# Mutating a minibinder against a universal stress protein

The target is a universal stress protein from a Chromatiales bacterium.

Target sequence: MTTDIPPYKKIVVAIDFSTSSKQVAARALDIAGRNSAEITLLHAVEYLSPLAFGDELIPSPDWLLVEEQLLKQGESSLLAFAKEMGMDEATRVVPYGPPSHEIVAAAKEKSADLIIMGAHGRRGLQRLLGSTASSVINHATCDVLAVRLES

Starting minibinder: MTREEMIELQRQVFQEMSPEDKKGLVFFVRLQFIEGVPYQKMSEEYQEVYDMLMDKVNEKLFVKIEEFEAQQ

The two are predicted to dock like this:
Amino acid sequence: MTTDIPPYKKIVVAIDFSTSSKQVAARALDIAGRNSAEITLLHAVEYLSPLAFGDELIPSPDWLLVEEQLLKQGESSLLAFAKEMGMDEATRVVPYGPPSHEIVAAAKEKSADLIIMGAHGRRGLQRLLGSTASSVINHATCDVLAVRLES
Amino acid sequence: MTREEMIELQRQVFQEMSPEDKKGLVFFVRLQFIEGVPYQKMSEEYQEVYDMLMDKVNEKLFVKIEEFEAQQ
């Protein structure tokens, strides 16, 4: 079949380590293989710094260590996931911030033409789209593929 | 943006939340950072409440980050 639609070249794949993450990665590998596209794996580390609470919490130097540990754990988890899925060669990005913002920002920075992510978050399937996927679709300037978790 | 700038935006979001949501956020931050209970060791009920609160935080924070970047 001949088509005038250009192939995808640069794909951002967002991973939250939920039960759907393997299906998300598998879909990304299939599409990237068919398009000879480059993959960036992304996991946004989501946390709220204790320093943001002012008088509600007394700051402690140990909190900076927890923040660093969360970032290192995110990096280690994404690397382990990449190895498990045979994606060792993919660029890995582990930003700190709101997941939907970090996904959209990374896609823009990488000039991605496709974002692949799970349709639902960690808590399951109460509705078609989770809040992160909905926000990404509303703000992205490229195609978004929301992978559904099916039985 | 710098780490300090992100923390300031988080502080603004915290101040804008309802008193009830503020209490919930303080509870979970203490649970994680003082009591050392990570998300994965929380009960499913706690994980659900935490996720609901963080959804609210992240939605507000997205707006503030966009506003901050527009001012650069």
């Amino acid at each position: 079949m001949t088509t005038d639609i250009p192939p995808y070249k640069k794909i951002v794949v967002a991973i939250d380590f939920s039960t759907s993450s393997k299906q998300v990665a598998a879909r990304a590998l299939d599409i990237a293989g068919r398009n000879s596209a480059e993959i960036t794996l992304l996991h946004a580390v989501e946390y709220l710094s204790p320093l943001a609470f002012g008088d509600e919490l007394i700051p402690s130097p140990d909190w900076l260590l927890v923040e660093e540990q969360l970032l290192k754990q995110g990096e280690s988890s994404l690397l382990a996931f990449a190895k498990e899925m045979g994606m060792d060669e993919a660029t890995r990005v582990v930003p700190y911030g709101p997941p939907s913002h970090e996904i959209v920002a990374a896609a823009k920075e990488k000039s991605a033409d496709l974002i692949i992510m799970g349709a639902h978050g960690r808590r399951g399937l109460q509705r078609l789209l989770g809040s992160t996927a909905s926000s990404v679709i509303n703000h992205a300037t490229c195609d978004v593929l929301a992978v559904r978790l099916e039985s | 943006m710098t780490r300090e700038e992100m923390i300031e935006l988080q502080r603004q979001v915290f101040q804008e939340m309802s008193p009830e949501d503020k209490k919930g956020l303080v509870f979970f931050v203490r649970l994680q950072f003082i009591e050392g209970v990570p998300y994965q060791k929380m009960s499913e009920e706690y994980q659900e409440v935490y996720d609901m609160l963080m959804d609210k935080v992240n939605e507000k924070l997205f707006v503030k980050i966009e506003e901050f970047e527009a001012q650069q």

Every structure and outcome here is a computed view of the interface, not a laboratory measurement.

## Round 1: Q40E/M52E

Is Q40E/M52E predicted to strengthen or weaken binding?

Result: It is predicted to strengthen binding, and this variant becomes the working design.

Neither binder position starts with a steady contact. The new E40, in a loop, grazes target R122, while E52 in helix 3 finds no partner. Added negative charge may suit the target's R122 and R123, but neither mutation can be credited alone.

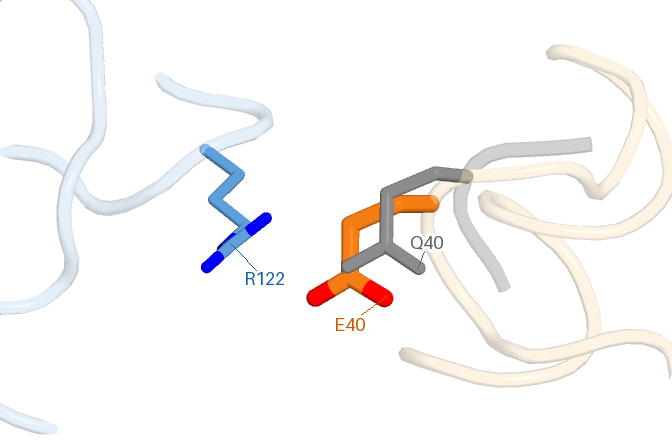
Q40E, with the old side chain in gray, the new one in orange and target R122 in blue. Each close-up shows one of several predicted models, with close polar atoms joined by dashes; some don't hold up in repeat predictions, and the text doesn't count them.

## Round 2: M54S/L61F/E69K

Does M54S/L61F/E69K retain less predicted affinity than the working design?

Result: Yes, far less, so it is discarded.

In helix 3, binder M54 rests against target E46 and L48, whereas serine hardly reaches E46. F61 keeps leucine's contact with target P98, and position 69 stays peripheral. Losing methionine's nonpolar cover over L48 is a plausible cause.

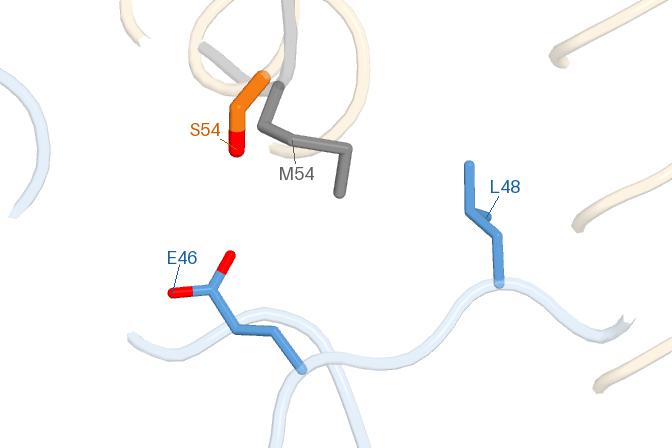
M54S beside target E46 and L48.

## Round 3: M6N/E40L/D51N/I65D

Does M6N/E40L/D51N/I65D at least match the working design in predicted binding?

Result: No, it falls far short and is dropped.

Binder N6 trades packing against target Y96 for a hydrogen bond to its backbone. D65 bonds to target H101 but leaves P98, and N51 loses aspartate's salt bridge to target R123. The new hydrogen bonds apparently cannot repay the lost packing and charge pairing.

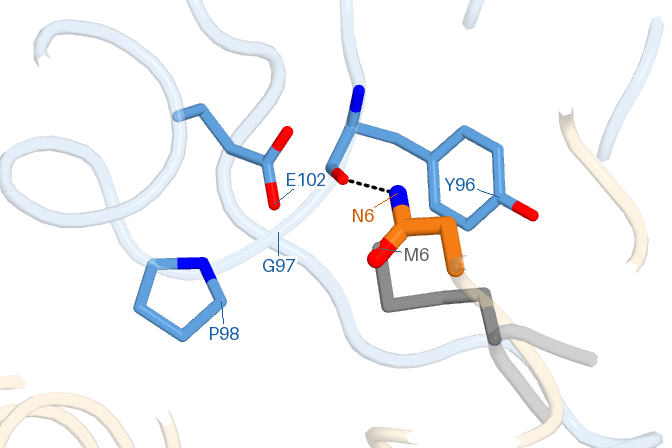
M6N with target Y96, G97, P98 and E102.

## Round 4: I7Y/F14W/E48F/I65L

Would I7Y/F14W/E48F/I65L be expected to raise or lower binding?

Result: Lower it, most likely, so the working design stands.

In helix 1, Y7 gains a hydrogen bond to target E67, and W14 one to the backbone of target F53. However, F48 forfeits a salt bridge to target R123, and binder F33 loses target P50 and E67. The larger rings may disturb the neighboring fit.

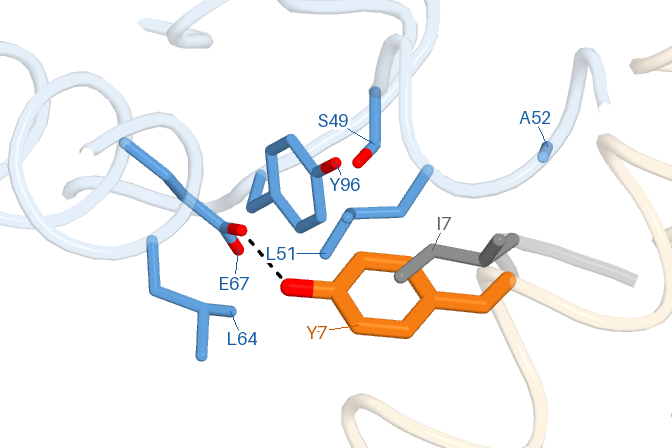
I7Y among target S49, L51, A52, L64 and E67.

## Round 5: F14V/I34K/E69K

Does F14V/I34K/E69K sacrifice predicted binding strength?

Result: No, predicted strength improves, and all three mutations are carried forward.

Binder V14 keeps target F53 but gives up E56. K34 only brushes target W63, and K69 skims target H101 and A105. These contacts do not explain the gain. E69K also appears in round 2, a reminder that a group's outcome is no verdict on each member.

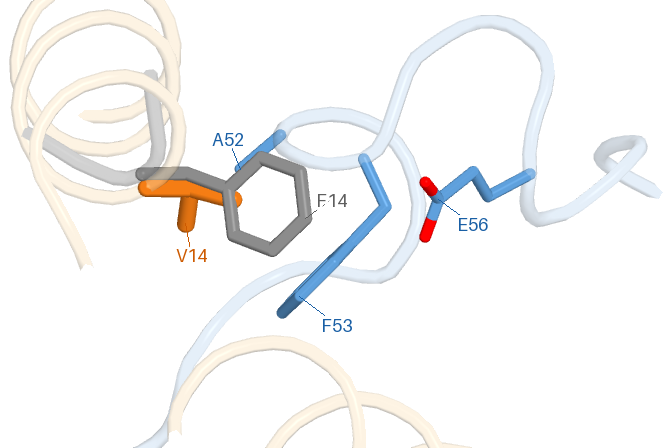
F14V near target A52, F53 and E56.

## Round 6: V26I/N58E/F62M

Is V26I/N58E/F62M predicted to tighten or loosen binding?

Result: It is predicted to loosen binding and is set aside.

Binder N58 hydrogen-bonds to target E46; glutamate instead puts two negative charges close together, which probably repel. Further along helix 3, F62 lies against target S100, H101 and H139, while methionine keeps only H101.

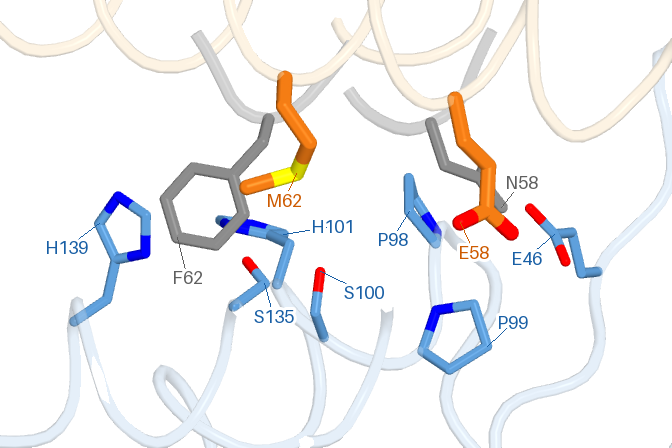
N58E and F62M with target E46, P98, S100, H101 and H139.

## Round 7: M6A/L25K/R30I/F33L

Is M6A/L25K/R30I/F33L modelled to hold less affinity than the working design?

Result: Yes, modelled affinity drops, and nothing is kept.

Binder A6 loses target Y96 and P98, and K25 loses target L48 and F53. In helix 2, F33 nestles among target Y47, P50, W63, V66, E67 and L70, whereas leucine merely grazes P50 and W63. The binder also shifts on the target, perhaps because several nonpolar anchors go at once.

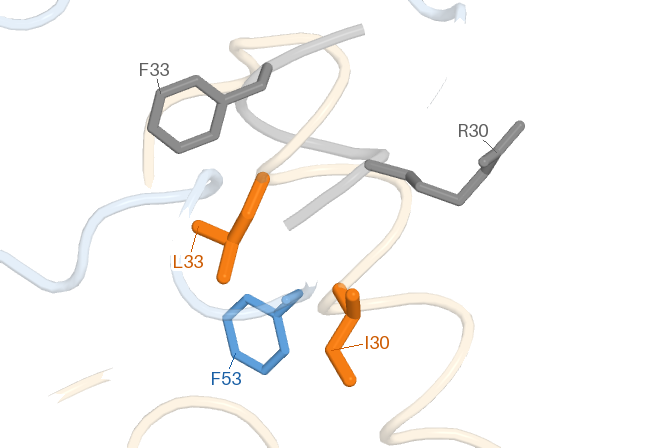
F33L and R30I with target F53, the old binder overlaid on the new pose.

## Round 8: F33I/F62L

With the working design's predicted binding as the bar, does F33I/F62L clear it?

Result: No, it misses by a wide margin and is rejected.

Binder I33 loses target W63, E67 and L70, and L62 loses target S100 and H139. Both replacements are hydrophobic, which suggests that at least one site also needs the reach and flat face of a ring.

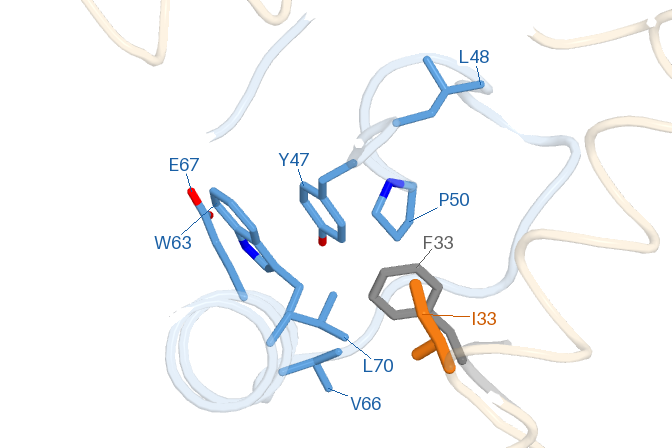
F33I among target Y47, P50, W63, V66, E67 and L70.

## Round 9: Q10E/V14F/F33Q/S43P

Should we expect Q10E/V14F/F33Q/S43P to raise or lower binding?

Result: Expected binding is lower, so the working design stays.

Binder E10 loses glutamine's hydrogen bond to the target Y47 backbone, plausibly because a carboxylate cannot donate one. Q33 bonds to target Y47 and still meets P50, but abandons the rest of that largely nonpolar patch. F14 regains target E56, and P43 makes no lasting contact.

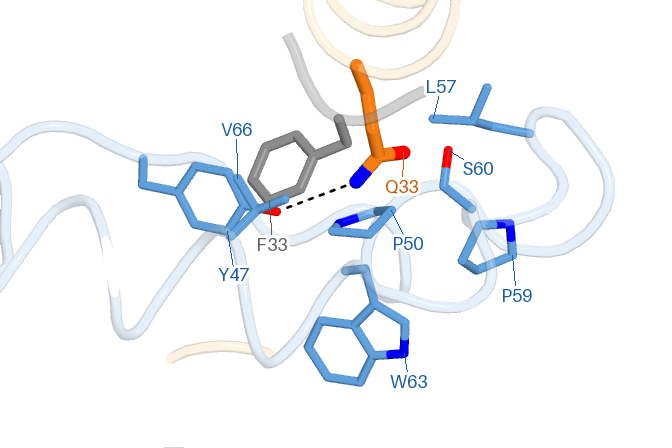
F33Q with target Y47, P50, W63 and V66.

## Round 10: T2S/M6I/K22R/P38E

Does T2S/M6I/K22R/P38E cost any computed binding strength?

Result: No, computed strength rises, and this becomes the working design.

Binder I6 keeps target Y96 but loses P98, and R22 gives up lysine's salt bridge to target E56. In the loops, E38 just reaches target Q73 and S2 has no steady partner. The contacts offer no clear reason for the improvement.

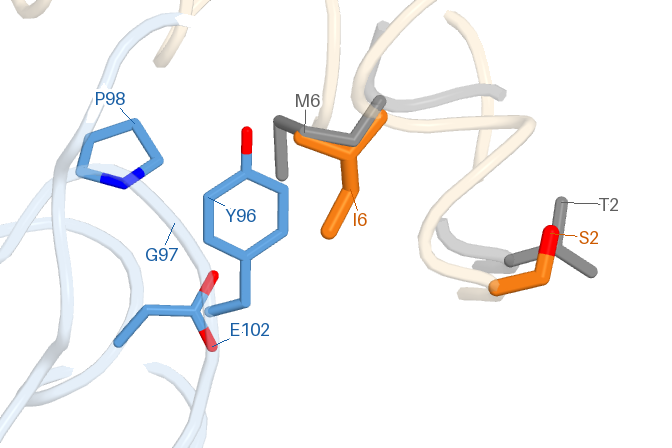
M6I and T2S with target Y96, G97, P98 and E102.

## Round 11: R3M/I7H/R22K/N58L

Does the prediction for R3M/I7H/R22K/N58L point to stronger or weaker binding?

Result: Predicted binding is much weaker, and the variant is dropped.

Binder M3 loses arginine's salt bridge to target E68 and its contact with L71. H7 adds a hydrogen bond to target E67, and L58 adds packing against target P99. The lost charge pair may matter, as may placing leucine near acidic target E46.

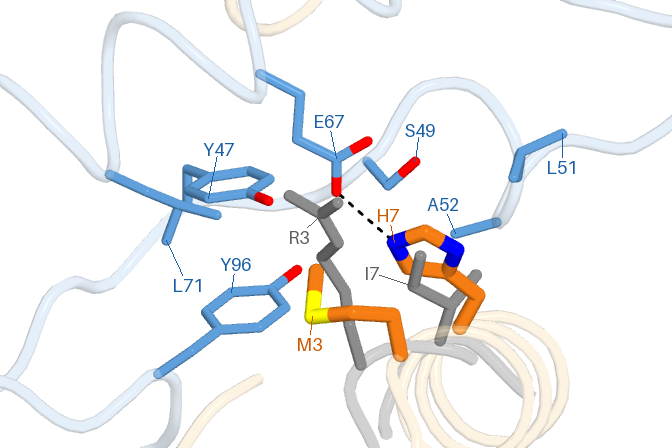
I7H and R3M with target S49, L51, E67, L71 and Y96.

## Round 12: V14I/Y39Q/F62S

Does V14I/Y39Q/F62S keep less predicted affinity than the working design?

Result: Yes, it keeps less and is not adopted.

Binder S62 loses the ring's contacts with target S100, H101 and H139, and Q39 loses tyrosine's contact with target R122. I14 adds target A52, seemingly too little to offset removing both aromatic side chains.

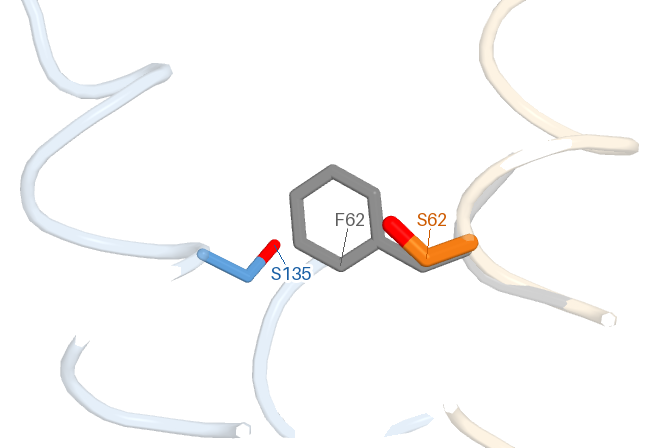
F62S with target S135, the old binder overlaid on the new pose.

## Round 13: R22H/F33Y/E48K/F62Y

Is R22H/F33Y/E48K/F62Y predicted to bind at least as well as the working design?

Result: No, it falls short and is left behind.

Binder Y62 preserves phenylalanine's contacts, and H22 bonds to target E56. Y33 bonds to the target W63 backbone but loses Y47, E67 and L70, so its hydroxyl may displace the ring. K48 also puts positive charge against target R123, another possible cost.

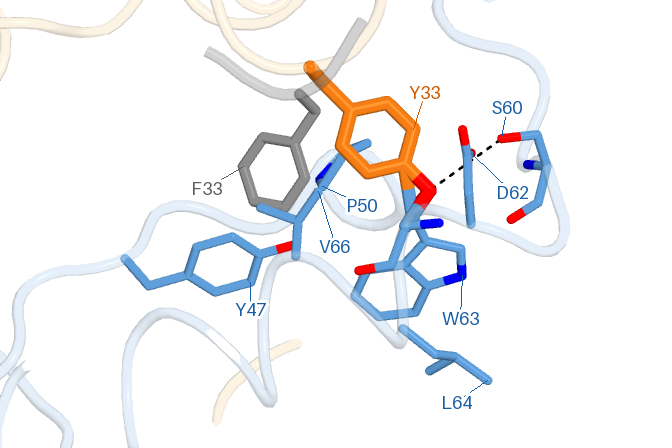
F33Y among target Y47, P50, W63 and V66.

## Round 14: I6M/E38Q/V57A

Would I6M/E38Q/V57A move expected binding up or down?

Result: Neither; expected binding is about the same, and the working design is retained.

Binder M6 meets target Y96 as isoleucine does, Q38 stays at the fringe, and A57 loses most of valine's contact with target L48. These positions seem to tolerate modest changes, although opposing effects could cancel.

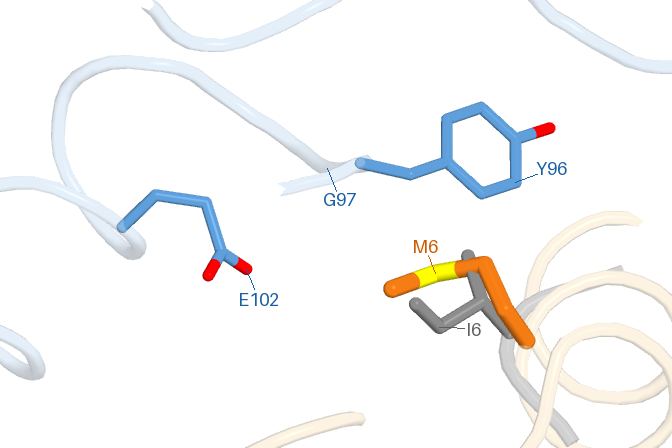
I6M beside target Y96, G97 and E102.

## Round 15: I7K/M54S

Does I7K/M54S give up predicted binding strength?

Result: Yes, predicted strength falls, so neither mutation is kept.

Binder K7 gains a salt bridge to target E67 but leaves L51. S54 gains a hydrogen bond to target E46 but leaves L48. Polar groups must shed water to pair up, so these bonds may be worth less than covering the leucines.

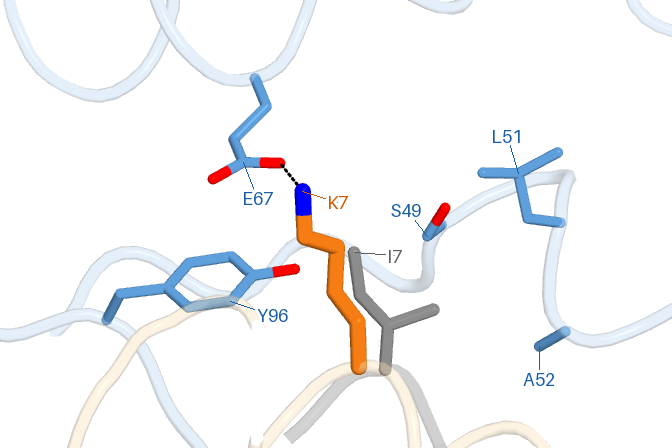
I7K with target S49, L51, E67 and Y96.

## Round 16: Q10W/R22H/D55H

Is Q10W/R22H/D55H predicted to strengthen or weaken binding?

Result: It is predicted to weaken binding greatly and is discarded.

Binder Q10 hydrogen-bonds to target Y96 and the backbone of Y47 and S49; tryptophan occupies the site without those bonds. H55 likewise loses aspartate's bond to target S131, while H22 gains one to target E56. Bulk appears a poor substitute for well-placed polar groups.

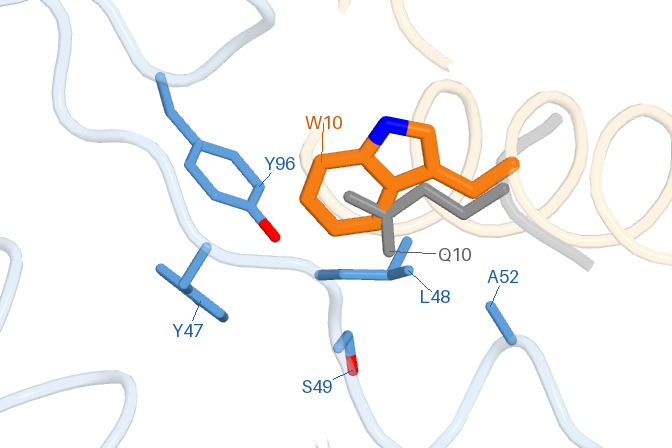
Q10W with target Y47, L48, S49 and Y96.

## Round 17: V29T/E48D/E66S

Does V29T/E48D/E66S measure up to the working design in predicted binding?

Result: No, it comes in below, and the working design holds.

Binder T29 keeps valine's contacts with target P50, F53 and L57 but brings a hydroxyl into nonpolar surroundings. S66 loses a hydrogen bond to target H101. Either change could outweigh D48's new salt bridge to target R123.

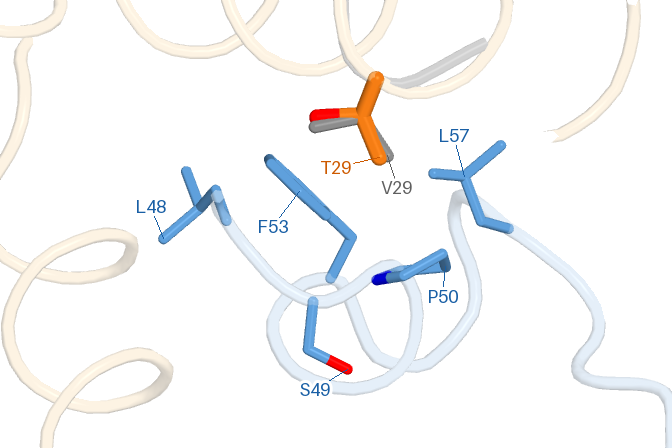
V29T among target P50, F53 and L57.

## The final design

The best design comes from round 10 and is predicted to bind far better than the start. It carries T2S/M6I/F14V/K22R/I34K/P38E/Q40E/M52E/E69K.

Final sequence: MSREEIIELQRQVVQEMSPEDRKGLVFFVRLQFKEGVEYEKMSEEYQEVYDELMDKVNEKLFVKIEEFKAQQ

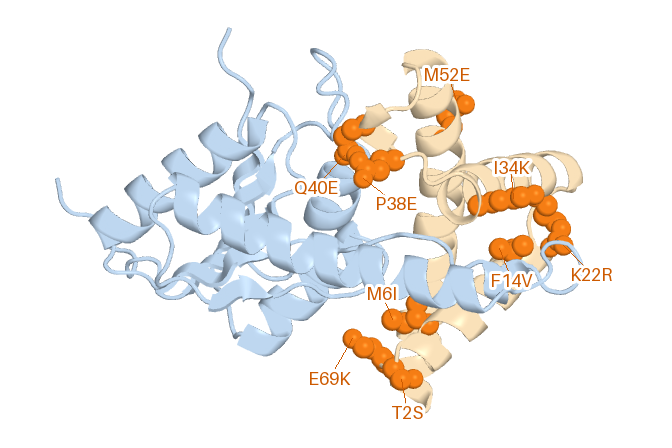
The final complex, with the target pale blue, the binder pale orange and side chains that differ from the start as orange spheres.

## What this target wants from a binder

Because mutations come in groups, preferences at single positions are inferences. The predictions favor phenylalanine at binder position 33, against the target patch around P50, W63 and V66, and at 62, against target H101 and H139. They also favor nonpolar binder residues over the target's L48 to L57 stretch (I7, V14, L25, V29 and M54), with isoleucine or methionine at 6 against target Y96.

The favored polar residues have specific partners: binder Q10 with the target backbone at Y47 and S49, R3 with target E68, D55 with target S131, and E66 with target H101. Neutral, polar N58 suits the site beside target E46, and acidic residues suit the area near target R122 and R123.

The predicted gains come with changes mostly around the rim that leave this core intact. The predictions argue against replacing either phenylalanine or Q10, bringing like charges together, or trading nonpolar packing for an extra hydrogen bond or salt bridge.